Fitting a nanobody to a helix on ribonuclease P protein

A helix that mixes leucines with charged side chains poses an awkward chemical problem. A binder has to cover the greasy patches, yet any charged group it strips of water needs a new partner. The site here, on the ribonuclease P protein component from Nitrosomonas, is such a surface, bordered by a short stretch of strand and loop.

The target sequence: MNFKCQLSGDLLQIYTKPNGLGYARLGLIVSKKFERHATRRNRIKRILRETFRRKRGGDKIKEMDWLIRLRRPMIKSESKGLVTEMQLLMLELSDVTINN

The starting binder, a nanobody: EVQLVESGGGLVQAGDSLRLSCTASGRIDSRYGRAWFRQAPGKEREFVSVIYPLVGITDYADSVRGRFSISADSAKNTVYLQMNSLKPEDTAVYYCAVEKRFSPNLRLPVSQMSHWGQGTQVTVSS

This is the structural model for those sequences.
Amino acid sequence: MNFKCQLSGDLLQIYTKPNGLGYARLGLIVSKKFERHATRRNRIKRILRETFRRKRGGDKIKEMDWLIRLRRPMIKSESKGLVTEMQLLMLELSDVTINN
Amino acid sequence: EVQLVESGGGLVQAGDSLRLSCTASGRIDSRYGRAWFRQAPGKEREFVSVIYPLVGITDYADSVRGRFSISADSAKNTVYLQMNSLKPEDTAVYYCAVEKRFSPNLRLPVSQMSHWGQGTQVTVSS
Repeated sequence: MNFKCQLSGDLLQIYTKPNGLGYARLGLIVSKKFERHATRRNRIKRILRETFRRKRGGDKIKEMDWLIRLRRPMIKSESKGLVTEMQLLMLELSDVTINN
Repeated sequence: EVQLVESGGGLVQAGDSLRLSCTASGRIDSRYGRAWFRQAPGKEREFVSVIYPLVGITDYADSVRGRFSISADSAKNTVYLQMNSLKPEDTAVYYCAVEKRFSPNLRLPVSQMSHWGQGTQVTVSS
């Protein structure tokens, strides 16, 4: 994994790296270790994809590769917090990744 | 160094509205939540509402959802709590606070706050 910048929050760890493509790409990791049910893993991934898509349409997302990893089990009541944390971490990484 | 000052409390009748303000001295990182809590006589301080101004996300305790609205004016370093349809059960000292670090449980516990205001009294008579 050739990501050069990263941040960890409570639920998520996010990695970025330059890609030279002129657009952002998204990868998601939701391990069976943290959520055993495939339908629930897919729901978490869908929440993260929808958050990324809205961010892309509203605010400019830096044209990097983005890898977003769930780093612990989460409970259902944390879903709004998941969205909030993702947005905060991505914004912080966008400020840092401009400066090589 | 950072000080929070609440204002706008008072005595009102049930059904009335009030707007509370919380102004910070010095700069607060907008990435952290700004919150309102309240404490009724003989009760523990409880979460009311939070705003994350940088991303525009808000949340509310169930007891106030639909009646209270939190907002921010970053240029004035101020957050507001608009309280509509007030009930006697809303009687409390209202405190504003700043989140120490992000928590994905948006119903923030008291222990997650780094700075507190001194409080403003809201009394709702029937």

Every structure and every change in binding described here comes from computation, not measurement. Residues are numbered sequentially along each chain, without an antibody numbering scheme.

At the start, the binder's CDR2 loop lays Y52, L54, V55 and I57 across target T84, Q87, L88 and L91, while the backbone of binder T58 hydrogen bonds to target K80. In CDR3, F102 covers target G81, T84, E85 and L88, with binder P104 and L106 also meeting that glycine. From CDR1, R31 forms a salt bridge with target E92. This design is the first current lead, and each mutant is built on the lead of the moment.

1. Computed against the current lead, R107Q is strongly positive for binding. Neither arginine nor glutamine at this CDR3 position keeps a steady hold on the target, but a salt bridge appears between binder D59 and target K80. The effect is presumably indirect, and the contacts do not fully explain its size. R107Q is carried forward.

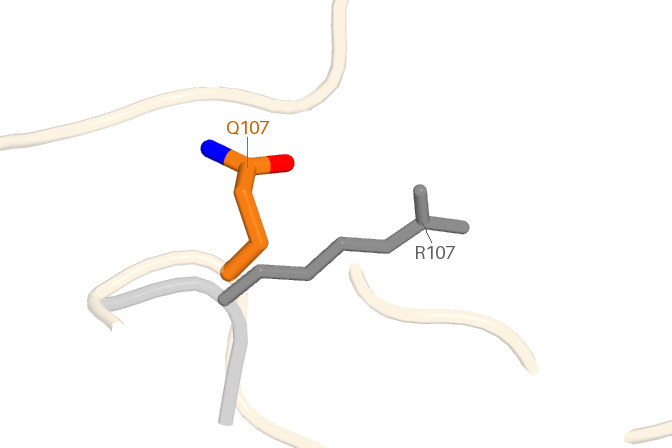
Binder R107Q, with the old side chain in gray and the new in orange; target residues, blue in close-ups, are too distant to appear here. Only one of the repeated predictions is pictured each time, with dashes for its possible hydrogen bonds; the description keeps to bonds found in a majority of the models.

2. The short version for F102Y: much worse predicted binding. The ring still lies against target T84, E85 and L88, but its packing against G81 gives way to a hydrogen bond with that residue's backbone. One reading is that the bond cannot repay the cost of fitting a hydroxyl into a snug spot, away from water.

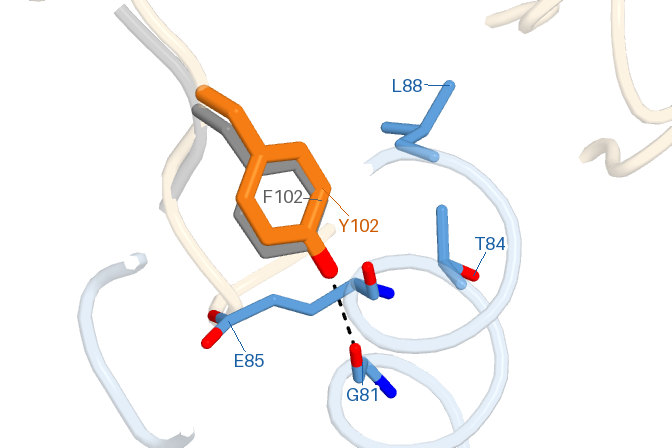
Binder F102Y with target G81, T84, E85 and L88.

3. Predicted affinity class for V55L+F102K: severely compromised. In the lead, binder V55 touches target Q87 and L88, and F102 lies across the helix. The mutant cannot be placed reliably, so its contacts are unknown. Trading an aromatic face for a flexible charge is a plausible cause, though the larger leucine may contribute.

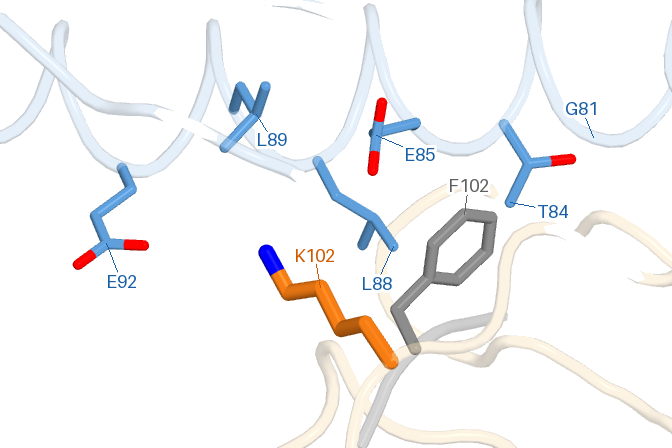
Binder F102K, laid onto the earlier design's pose, near target G81, T84, E85 and L88.

4. The modelled affinity of L54P+P104A is higher than that of the current lead. Binder P54 keeps target L88 but gives up L91. Binder A104 stays against target L11, E78 and G81, and replaces packing against D10 with a backbone hydrogen bond. Unlike proline, alanine has a backbone NH to donate, which may explain the gain, although neither substitution is tested alone. Both join the lead.

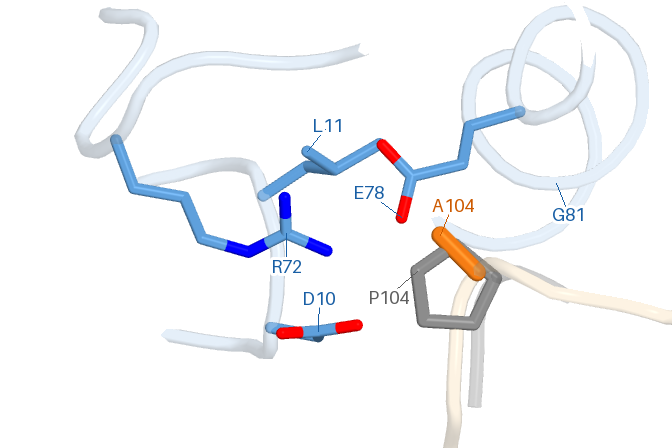
Binder P104A with target D10, L11, R72, E78 and G81.

5. F102Y+N105G computes as negative for binding relative to the current lead. Binder position 105 only grazes target E78, before and after. Y102 again hydrogen bonds to the backbone of target G81, this time retaining all of phenylalanine's packing partners. The tyrosine is common to two losing mutants, which suggests that its hydroxyl suits this spot poorly.

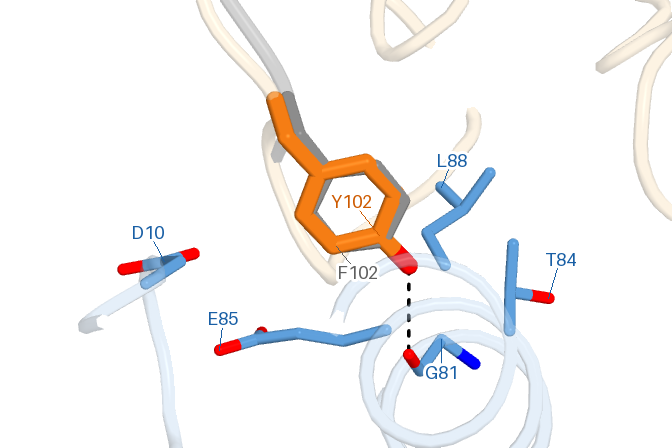
Binder F102Y with target D10, G81, T84, E85 and L88.

6. In short, D59V+F102Q is expected to bind much worse. It removes both the carboxylate that pairs with target K80 and the ring that covers the helix, and no dependable binding geometry emerges. Losing the ring fits the earlier setbacks at binder position 102, but the two effects cannot be separated here.

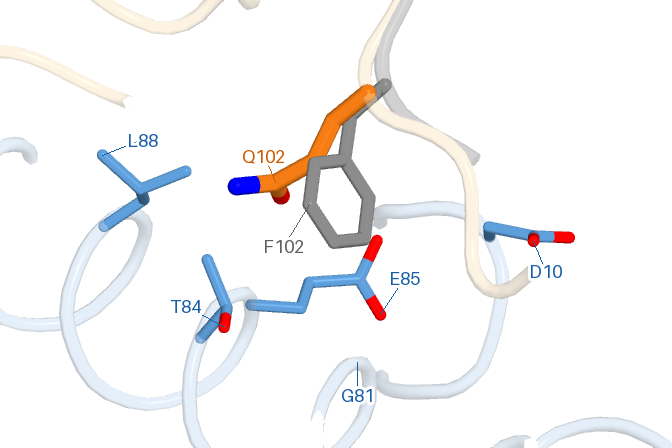
Binder F102Q, laid onto the earlier design's pose, near target D10, G81, T84, E85 and L88.

7. For I57Y+A104T, predicted affinity is heavily compromised. Binder position 57 shifts from target T84 to K80, and neighboring T58 loses its backbone hydrogen bond to that lysine. Binder T104 keeps its backbone bond and adds hydrogen bonds to target D10, R72 and E78. Those additions may merely replace bonds to water, or be outweighed by the disturbance in CDR2.

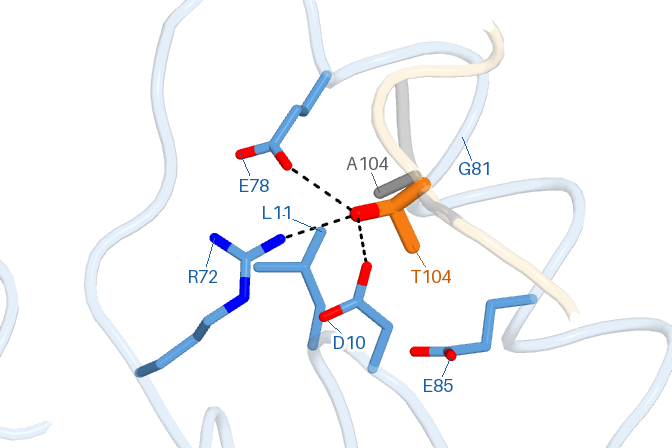
Binder A104T with target D10, L11, R72, E78, G81 and E85.

8. Y52W+F102W seems, in the model, to have far lower affinity than the current lead. The original binder rings both rest on target T84, so two bulky tryptophans may crowd the same stretch of helix. That remains a guess, because the mutant's position on the target is uncertain.

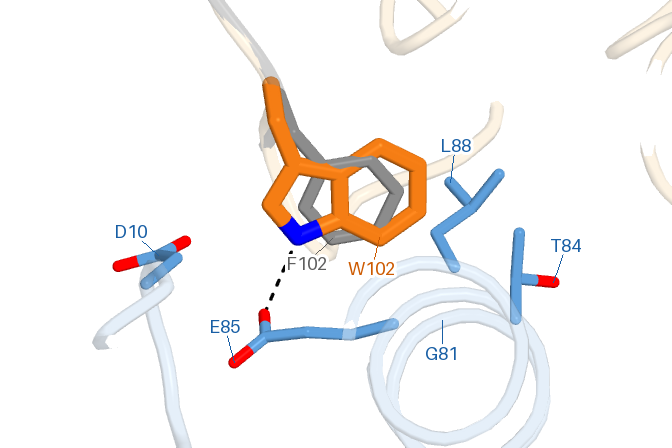
Binder F102W with target D10, G81, T84, E85 and L88.

9. Computed against the current lead, P54I+V55K is strongly negative for binding. Binder P54 and V55 both cover target L88, with V55 also reaching Q87, whereas the mutant yields no trustworthy arrangement. Lysine is a poor chemical match for a leucine patch, and replacing proline may also reshape the loop.

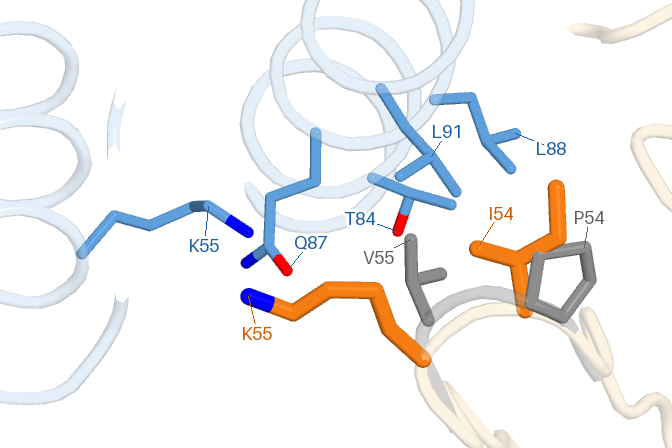
Binder P54I+V55K, laid onto the earlier design's pose, near target T84, Q87, L88 and L91.

10. The short version for T58S+L106D: it is predicted to bind much more weakly. Binder L106 lies against target K80 and G81, but aspartate only brushes S77. Binder S58 loses the backbone hydrogen bond to target K80, and P54 comes off target L88. Aspartate probably prefers water to the surface leucine covered, though either substitution could loosen the fit.

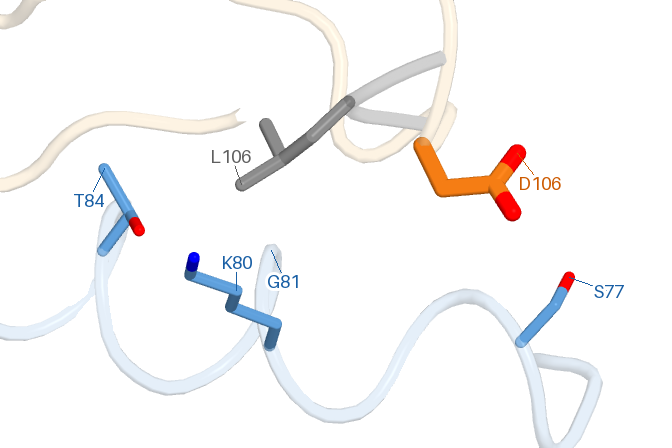
Binder L106D with target S77, K80, G81 and T84.

11. For S30R+Y32Q, predicted affinity is higher than the current lead's. Neither original CDR1 residue holds the target steadily, nor does Q32, but R30 reaches target D95 to form a salt bridge. Binder R31 loses its packing against target E92 while keeping their salt bridge, and gains contact with L89 and a hydrogen bond to the S8 backbone. Extra positive charge plausibly suits this acidic end of the helix, although Q32 may help indirectly. Both substitutions are carried forward.

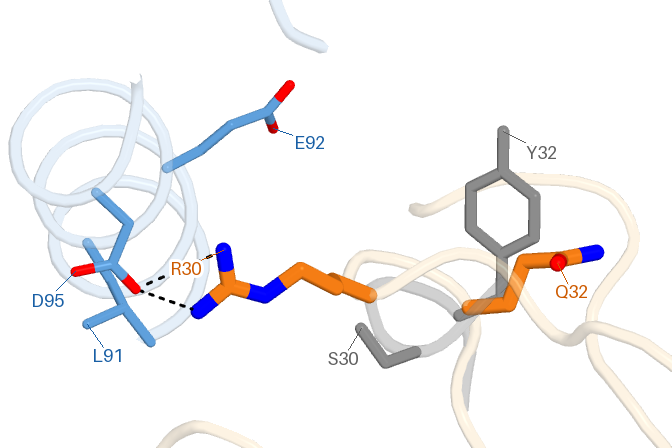
Binder S30R+Y32Q with target L91, E92 and D95.

12. Expected affinity for Y52L+P53T is lower than for the current lead. Binder Y52 by now touches target T84 and L88, and leucine touches both too. Position 53 has no lasting target contact in either form. The contacts therefore leave this loss unexplained.

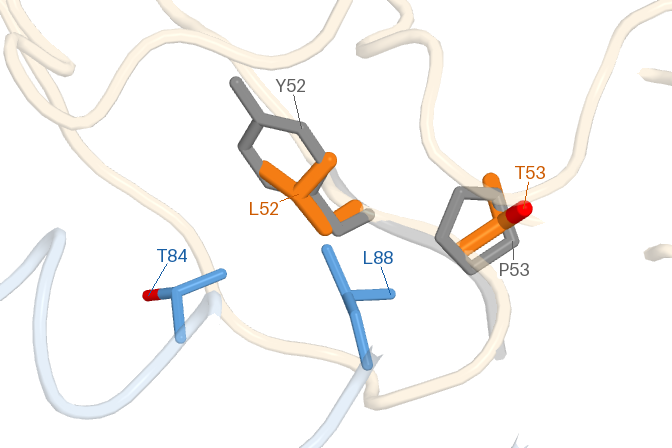
Binder Y52L+P53T with target T84 and L88.

13. G56Y+S103R computes as roughly flat for binding. Binder position 56 still finds no steady partner, and R103 only skims target D10, as serine does. Binder Y52 slips off target L88 at no evident net cost. Placing an arginine near an acid apparently does not ensure a useful pairing, and the lead stays unchanged.

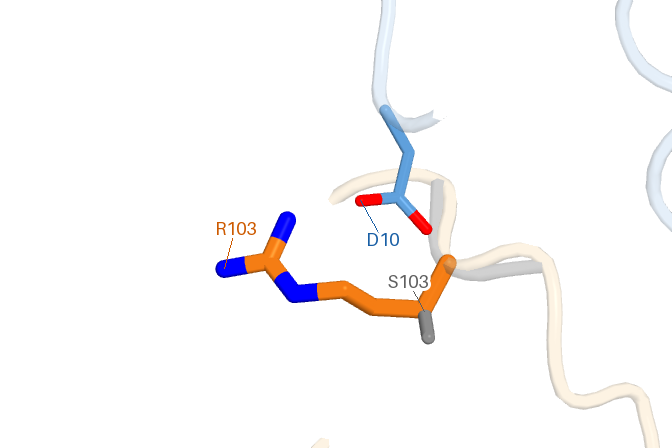
Binder S103R with target D10.

14. The short version for P53A+D59N: no real change in predicted binding. Binder position 53 remains without a steady contact, while asparagine reduces D59's salt bridge with target K80 to a glancing touch. Unless A53 compensates, that bridge seems to contribute little, which also cautions against crediting it for the gain from R107Q. Neither substitution is kept.

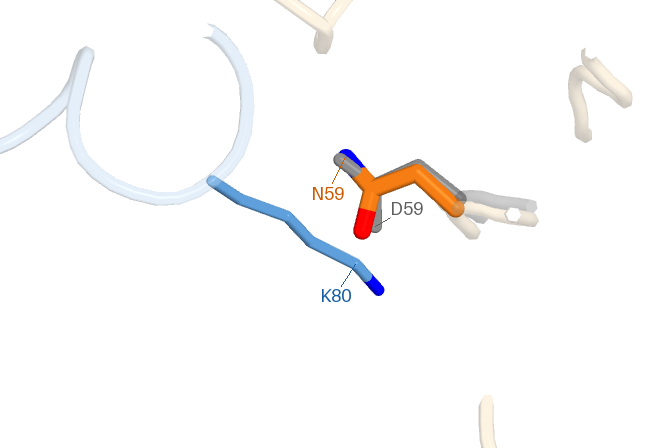
Binder D59N with target K80.

15. Predicted affinity class for R31W+L106F: severely compromised. Binder W31 lies against target E85, L88 and L89, but forfeits arginine's bonds to E92 and S8. Binder F106 keeps target K80 and G81 and adds T84. Meanwhile, binder Y52 and P54 both lose target L88, suggesting that the new rings gain their contacts at the expense of existing ones.

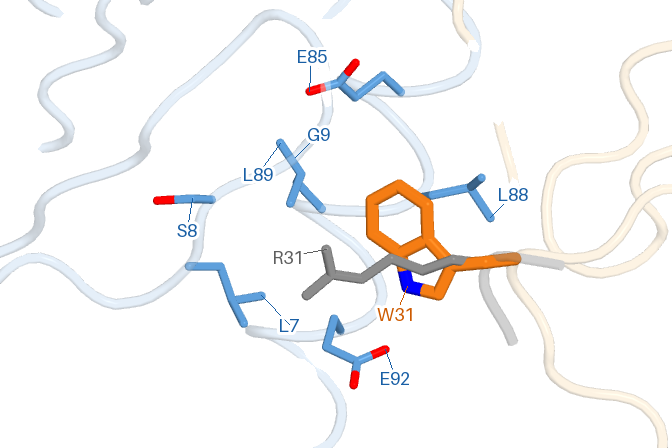
Binder R31W with target S8, E85, L88, L89 and E92.

16. The modelled affinity of I57K+L106G is lower than the current lead's. Binder K57 still rests on target T84, but G106 has no side chain to cover K80 and G81. Binder D29 also ends up near target E92, bringing two negative charges together. Lost packing and repulsion may both contribute, and the lead stands.

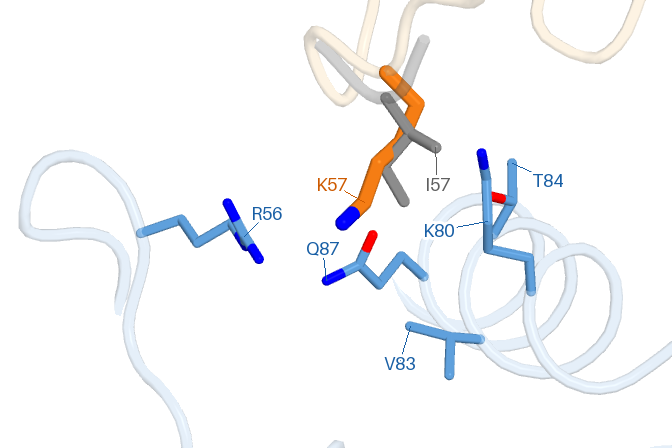
Binder I57K with target K80, V83, T84 and Q87.

The best design overall carries S30R+Y32Q+L54P+P104A+R107Q and is predicted to bind far better than the starting nanobody, with a confidently modelled interface.

Its sequence: EVQLVESGGGLVQAGDSLRLSCTASGRIDRRQGRAWFRQAPGKEREFVSVIYPPVGITDYADSVRGRFSISADSAKNTVYLQMNSLKPEDTAVYYCAVEKRFSANLQLPVSQMSHWGQGTQVTVSS

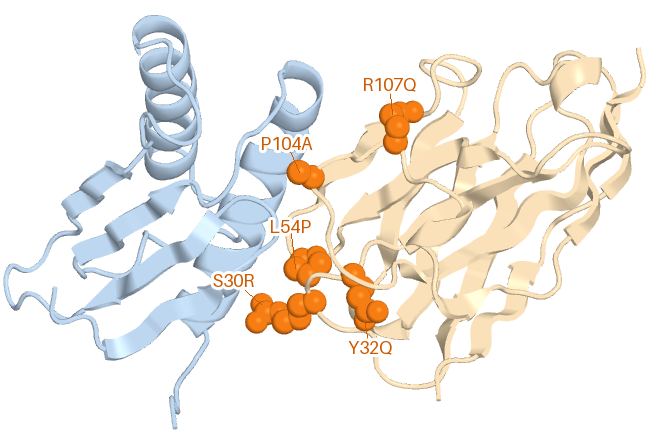
The final complex, with the target in pale blue, the binder in pale orange and side chains that differ from the start as orange spheres.

For this target, the predictions favor a closely fitted nonpolar center. Binder F102 covers target G81, T84, E85 and L88, and every mutant replacing it fares worse, although only tyrosine is tested alone. Binder Y52, P54, V55 and I57 extend that cover over target T84, Q87 and L88, while a medium-sized hydrophobic residue, L106, sits over K80 and G81.

Around that center, the favored design has a small residue at binder position 104 with its backbone bonded to target D10, retains T58's backbone bond to target K80, and presents arginines at 30 and 31 to target D95 and E92. Binder D59's salt bridge looks dispensable, while glutamine is preferred to arginine at 107 despite making no steady contact.

Most of the evidence comes from paired substitutions, so individual preferences are tentative. Taken together, the predictions argue against adding charge or bulk to the nonpolar center, and against accepting extra hydrogen bonds at the cost of an existing fit.